# Mutating a minibinder against mycothiol acetyltransferase

The binder covers a mixed surface on mycothiol acetyltransferase from Streptosporangiales: helices bearing aromatic side chains, a loop with a proline between two aspartates, and an exposed strand edge.

Target: MSTERFVRTAREADIGTVVDVQVAAWRSMYSPLLPDSALAEIDSEEAAERFRVQWRDSLVNPPTSRHRLLVATDRREVVGFAALGPAGDPDCWPGTDAEVYALHVHPDRVRDGHGSRLLNAAVDHLIDDGFHTALLWVLESPNPLRSFAEAAGWRFDGATRELNLGSPLPMVRLHAAVGG

Starting 68-residue binder: MTEEERLVERARAMRSDWFNPELLLPGASIVKRLPLDGGRVFEIHFSRDSFEDPERITARIVERPAAR

Modelled complex:
Amino acid sequence: MSTERFVRTAREADIGTVVDVQVAAWRSMYSPLLPDSALAEIDSEEAAERFRVQWRDSLVNPPTSRHRLLVATDRREVVGFAALGPAGDPDCWPGTDAEVYALHVHPDRVRDGHGSRLLNAAVDHLIDDGFHTALLWVLESPNPLRSFAEAAGWRFDGATRELNLGSPLPMVRLHAAVGG
Amino acid sequence: MTEEERLVERARAMRSDWFNPELLLPGASIVKRLPLDGGRVFEIHFSRDSFEDPERITARIVERPAAR
């Protein structure tokens, strides 16, 4: 039993750690899949600074009040984050369809409940914001996020994407009913 | 305006740099394939050559190949 594990709205002071978590999670997830040059670009100080600017801007100037950045904390340490808001894909209805744009836990802190806590908190916010469906993009190949989401009832909806960062990374879109 | 024209216009107006930092990396590209009624697929391509360059977005509707 731990009363020191929370999910809360991110603050500007969290942005440095959010970027550190993001880069660490990407490196862990992508290191077996991408060439060294792509991994070096992910790790570069130029990229990190661009991500800090982007996340700070997203936090301070969100496009709508339904765009949210959440952090998971353990004893006040930020260990993960999730970004969520209206779905942007053209086949979606942003008034009722939401997207979890990103969900990452620091790779040293995985399998300790933070991912599920983040996803559950994200869904709670989406329900409060009036969404009926949520979407999440995951790697097609078996991975912990996909397994967790599918166990929670999220299902492939037929949409796919391929992210190319020097090698193709096939992804699938999962969806779930929220609220109601 | 037709539904196809509306989809293409929405895709061209997409902002992928919010909460999608993979597209901020130089040389990155994304292809999305969104199924439509009648076995058609809406294909959207995103690319960026450098951090300073604007994102390029193109979109089209393609027919799925018939089963053989």

All structures here are models, so every effect on binding is predicted rather than measured. Each mutant is made from, and compared with, the best design so far, and its mutations carry forward only if it ranks higher. Mutated residues always belong to the binder.

## Leucine 25 to tryptophan, proline 35 to valine

Loop residue Leu25 nestles against target Ile42, Phe51 and Leu165; Pro35, on the first strand, meets target Gly158 and Ala159. Predicted affinity decreases sharply. Trp25 reaches target Trp26 and Tyr30 but leaves Phe51, while Val35 makes no lasting contact. Either loss could be responsible.

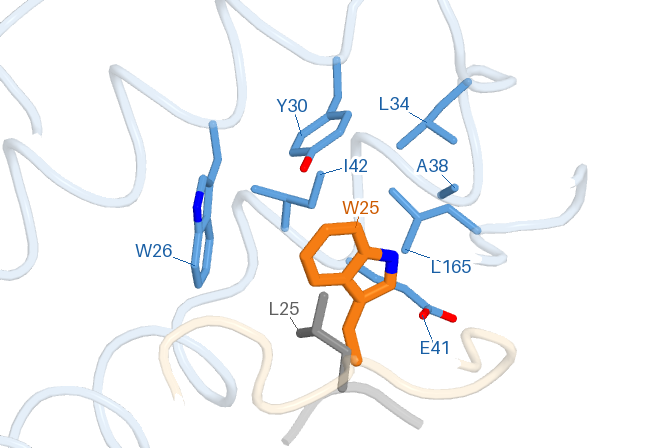
Leucine 25 (gray) to tryptophan (orange), with target residues including Trp26, Tyr30 and Ile42 in blue. Only one of the repeated predictions is pictured each time, with dashes for its possible hydrogen bonds; a bond that most other predictions lack is treated as absent in the text.

## Leucine 34 to lysine, glutamate 52 to tyrosine

Strand residue Leu34 rests on target Pro90 and Asp91, and loop residue Glu52 pairs with target Arg50. The mutant ranks far lower. Lys34 keeps its neighbors, but the salt bridge disappears and binder Leu7 and Arg10 leave target Pro90, plausibly loosening two patches.

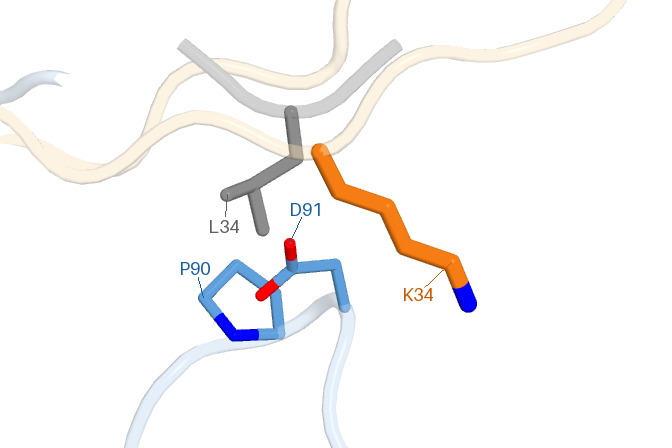
Leucine 34 to lysine by target Pro90 and Asp91, with the binders overlaid.

## Proline 26 to lysine, serine 29 to threonine, valine 31 to leucine

Loop residue Pro26 touches target Glu41; Ser29 and Val31 pair, backbone to backbone, with target Asn164 and Glu162. Predicted affinity increases, and all three mutations carry forward. The strand pairing persists, and the Lys26 backbone hydrogen-bonds to Glu41. Proline lacks an amide hydrogen to donate, which may explain the gain, though no mutation is tested alone.

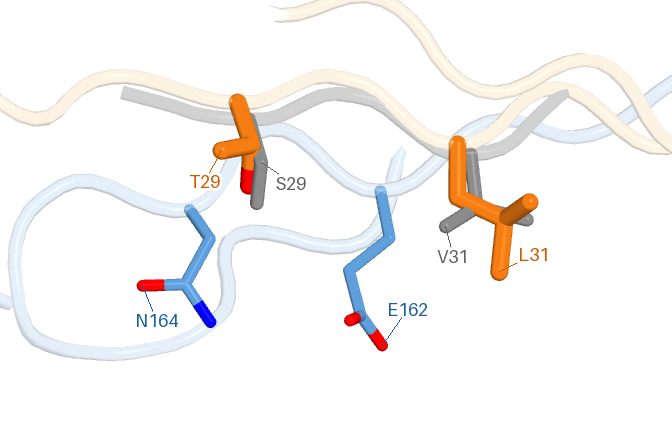
Serine 29 to threonine and valine 31 to leucine, opposite target Asn164 and Glu162.

## Leucine 25 to histidine, arginine 33 to threonine, leucine 34 to arginine

Leu25 occupies its hydrophobic patch, the Arg33 backbone pairs with target Thr160, and Leu34 covers target Pro90. This mutant ranks much lower. The binder shifts: His25 leaves the patch, Thr33 loses the pairing, and Arg34 approaches positively charged target Arg173. Polar replacements probably suit these leucine sites poorly.

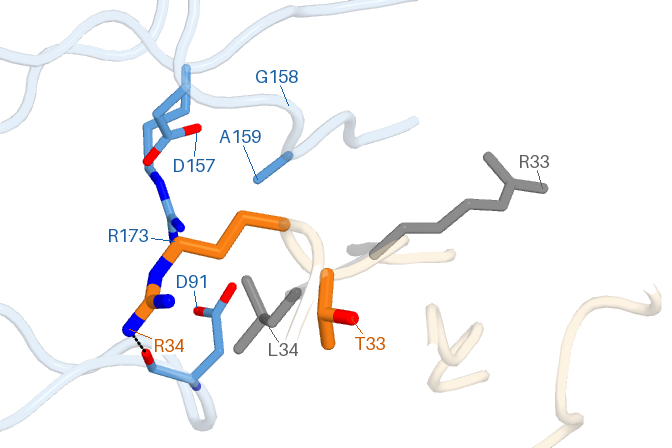
Leucine 34 to arginine and arginine 33 to threonine near target Asp91 and Arg173, with the binders overlaid.

## Tryptophan 18 to tyrosine, threonine 29 to asparagine

Loop residue Trp18 lies among target Trp55, Pro63 and Tyr101 and hydrogen-bonds to Ser58; Thr29 pairs with target Asn164. Predicted affinity decreases greatly. The binder cannot be placed reliably, so contacts offer no explanation.

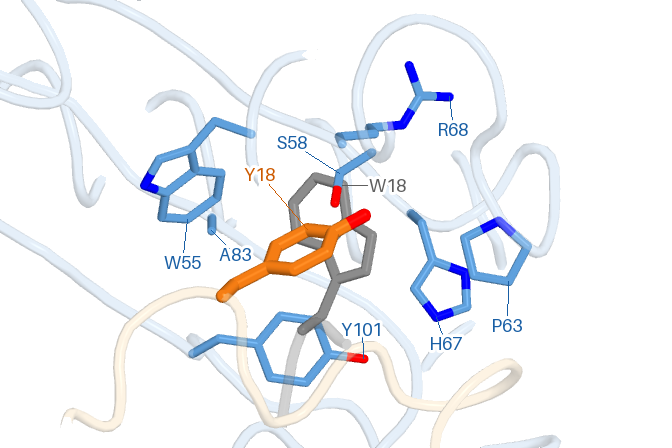
Tryptophan 18 to tyrosine, with target Trp55, Ser58 and Tyr101.

## Lysine 26 to arginine, leucine 34 to histidine

Lys26 bonds to target Glu41, and Leu34 lies over target Pro90 and Asp91. The ranking is essentially unchanged. Arg26 adds salt bridges to target Glu41 and Glu46, while His34 keeps Pro90 and hydrogen-bonds to Asp91. Repulsion between Arg26 and target Arg50 may offset these additions.

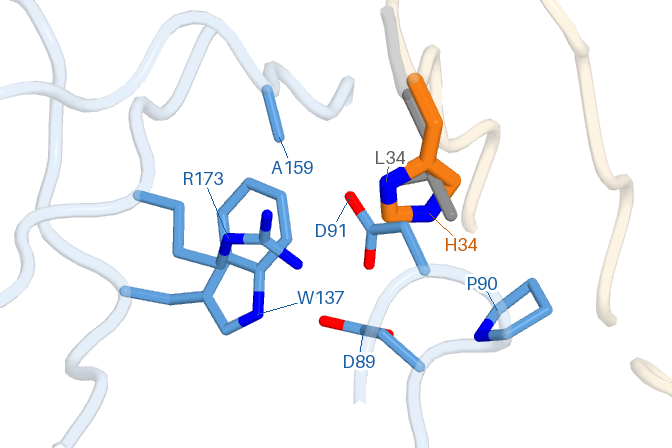
Leucine 34 to histidine beside target Asp89, Pro90 and Asp91.

## Methionine 14 to alanine, threonine 29 to serine, arginine 48 to tyrosine

Helix residue Met14 spans target Gly88, Asp89, Pro90 and Pro94. Thr29 pairs with target Asn164, and loop residue Arg48 abuts target Arg50. Predicted affinity holds roughly steady. Ala14 retains only Gly88, Ser29 stays paired, and Tyr48 grazes Arg50. Relief of charge repulsion may balance the lost packing.

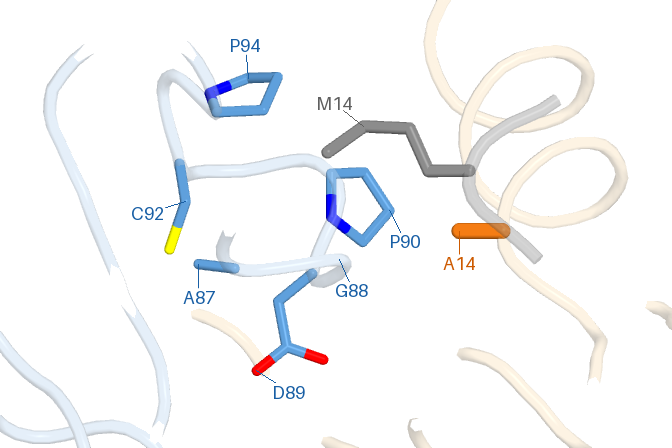
Methionine 14 to alanine near target Gly88, Pro90 and Pro94.

## Arginine 10 to valine, alanine 11 to valine, proline 35 to asparagine

From the helix, Arg10 hydrogen-bonds to the backbone of target Pro90 and Cys92, and Ala11 touches Pro90. Pro35 meets target Gly158 and Ala159. The result ranks far lower. No dependable pose emerges; valine's inability to make arginine's hydrogen bonds, and its poor fit in helices, are possible causes.

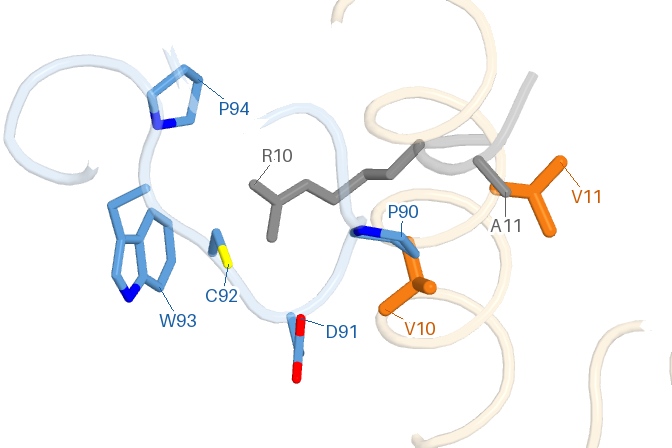
Arginine 10 and alanine 11 to valine, overlaid on the earlier pose by target Pro90 and Cys92.

## Methionine 14 to tyrosine, leucine 34 to lysine

Both original residues press against the target's Pro90 loop. Predicted affinity decreases steeply. Neither replacement touches Pro90, and Lys34 forms a salt bridge with target Asp91 but sits near Arg173. The ion pair apparently cannot compensate for the lost nonpolar contact.

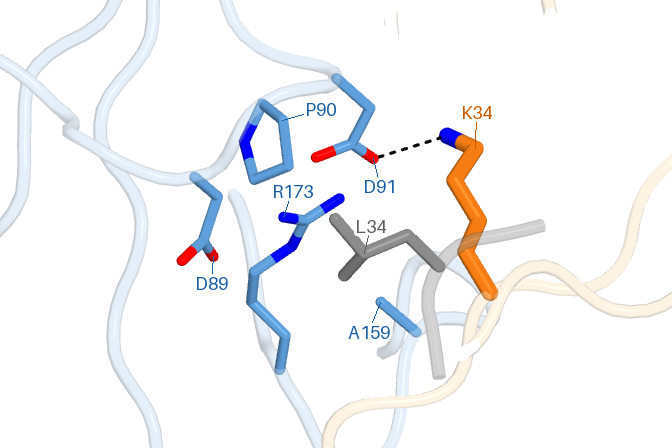
Leucine 34 to lysine among target Pro90, Asp91 and Arg173.

## Glutamate 22 to phenylalanine, leucine 24 to methionine, leucine 34 to phenylalanine

In the binder's loop, Glu22 forms a salt bridge with target Arg161, and Leu24 touches target Phe51 and Gln54. Leu34 covers target Pro90. The mutant ranks about level. All three replacements pack more broadly, with Phe34 retaining Pro90, but losing the salt bridge and hydrogen bonds elsewhere may cancel any benefit.

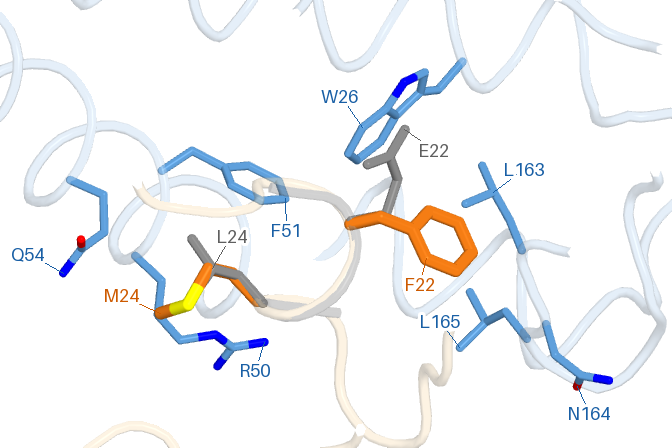
Glutamate 22 to phenylalanine and leucine 24 to methionine, with target Trp26, Phe51 and Leu163.

## Glutamate 22 to aspartate, alanine 28 to arginine, arginine 33 to leucine

Glu22 reaches target Trp26, Arg161 and Leu163, loop residue Ala28 skims target Leu165, and Arg33 pairs with target Thr160. A large decrease in predicted affinity follows. Leu33 stays paired and Arg28 gains a salt bridge to target Glu41, but Asp22 keeps only Leu163. Its shorter reach may contribute.

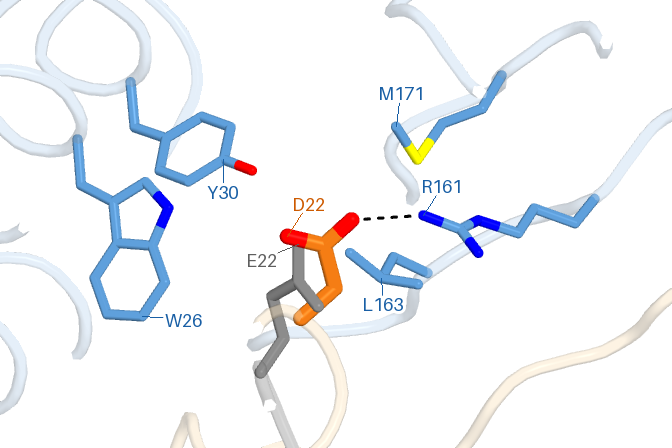
Glutamate 22 to aspartate near target Trp26, Arg161 and Leu163.

## Alanine 28 to isoleucine, leucine 31 to phenylalanine, lysine 32 to glycine

Ala28 brushes target Leu165, and Leu31 pairs with target Glu162. Strand residue Lys32 lies along target Trp137 and forms a salt bridge with Asp89. This combination ranks much lower. Ile28 contacts Leu165 and Phe31 remains paired, but Gly32 gives up both interactions and may destabilize the strand.

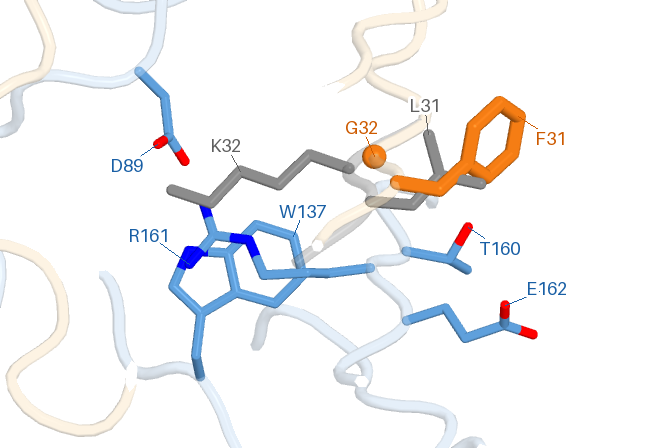
Lysine 32 to glycine and leucine 31 to phenylalanine, with target Asp89, Trp137 and Glu162.

## Tryptophan 18 to serine, phenylalanine 19 to threonine, alanine 28 to serine

Trp18 packs broadly around target Trp55, Phe19 touches target Gly88 and Tyr101, and Ala28 makes only glancing contact. Predicted affinity hardly changes. Ser18 and Ser28 scarcely reach the target, while Thr19 keeps Tyr101. Trp18 may matter less than it appears to, or new contacts from binder Arg15 and Pro21 may compensate.

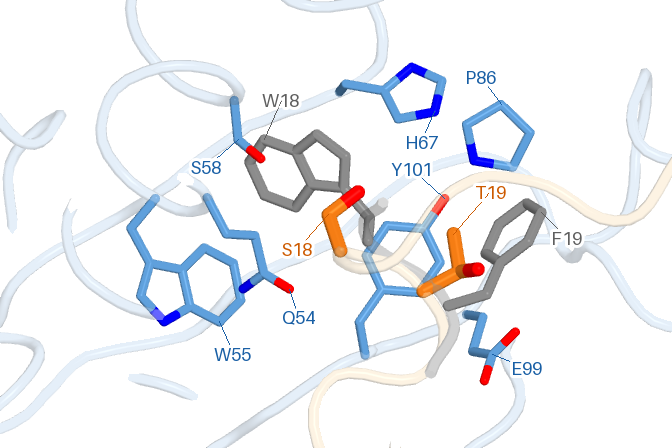
Tryptophan 18 to serine and phenylalanine 19 to threonine, by target Trp55 and Tyr101.

## Glutamate 22 to isoleucine, lysine 32 to tryptophan, arginine 33 to histidine

Glu22 and Lys32 form salt bridges with target Arg161 and Asp89, respectively; Arg33 pairs with target Thr160. The mutant ranks lower. His33 preserves the pairing, and Ile22 and Trp32 still pack against the target, so the missing salt bridges are a likely cost.

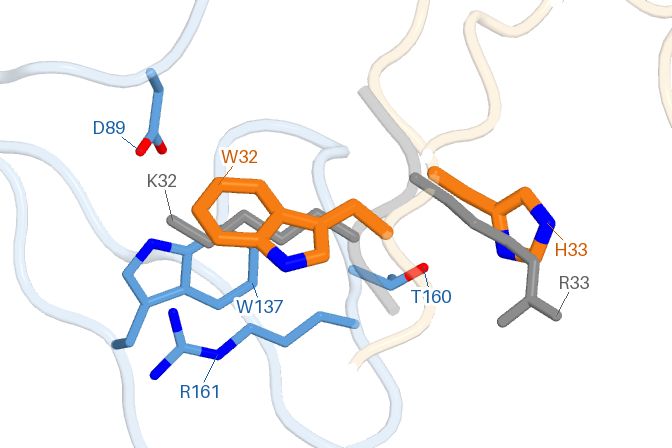
Lysine 32 to tryptophan and arginine 33 to histidine, with target Asp89, Trp137 and Thr160.

## Serine 16 to valine, phenylalanine 19 to methionine, leucine 34 to serine

Loop residue Ser16 has no stable partner, Phe19 meets target Gly88 and Tyr101, and Leu34 covers target Pro90. Predicted affinity decreases. Val16 remains free and Met19 keeps Tyr101. Ser34 hydrogen-bonds to target Asp91 but leaves Pro90, again suggesting that this packing matters.

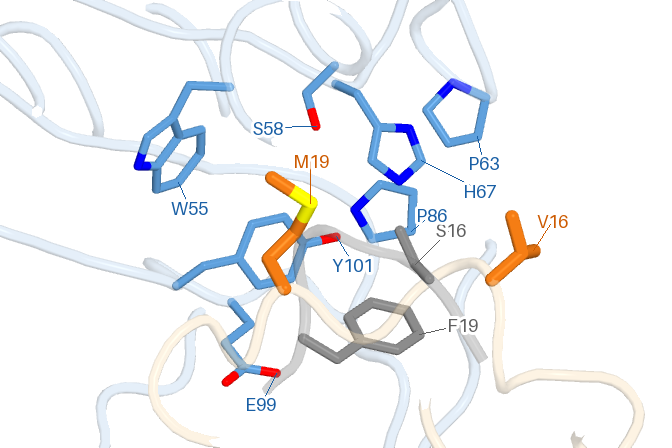
Phenylalanine 19 to methionine and serine 16 to valine, with target Trp55, Glu99 and Tyr101.

## Methionine 14 to leucine, phenylalanine 46 to tyrosine

Met14 lies across the target's Pro90 loop, while Phe46, on the second strand, has no persistent target contact. The mutant ranks higher, and both mutations are kept. Leu14 touches target Gly88 and Pro94, Tyr46 grazes Pro90, and binder Phe19 gains target Asp89 and Glu99. Subtle repacking may be responsible, but neither mutation can be credited alone.

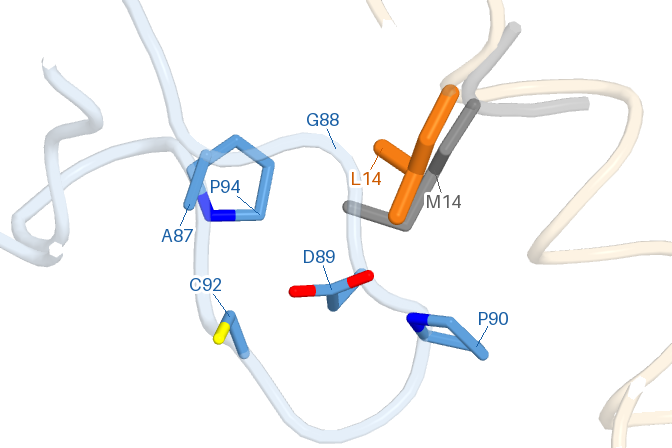
Methionine 14 to leucine beside target Gly88, Pro90 and Pro94.

## The final design and what the target wants

This last mutant is the best overall and ranks far higher than the start. It carries methionine 14 to leucine, proline 26 to lysine, serine 29 to threonine, valine 31 to leucine and phenylalanine 46 to tyrosine.

Final binder: MTEEERLVERARALRSDWFNPELLLKGATILKRLPLDGGRVFEIHYSRDSFEDPERITARIVERPAAR

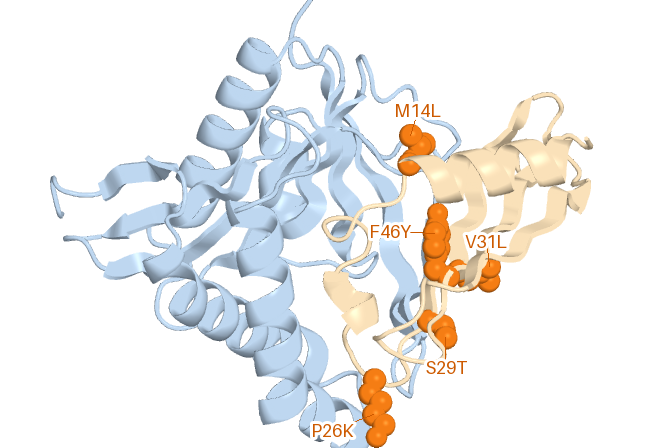
The final complex, with the target pale blue, the binder pale orange and mutated side chains as orange spheres.

The predictions favor surrounding the target's Pro90 loop with binder Arg10 for hydrogen bonds, a small Ala11, Leu14, and leucine or a flat ring at position 34. Along the target's strand edge, they favor backbone pairing through binder positions 29, 31 and 33, with Lys32 reaching target Asp89 and Pro35 retained. In the binder's loop, they favor leucine at 25, a backbone hydrogen-bond donor at 26, and a side chain at 22 that reaches target Trp26. The aromatics at 18 and 19 appear replaceable in at least one combination.

Because the mutations come in groups, the warnings are tentative: avoid lysine, arginine or serine at binder position 34, tryptophan or histidine at 25, valines at 10 and 11, and removing the positive charge at 32.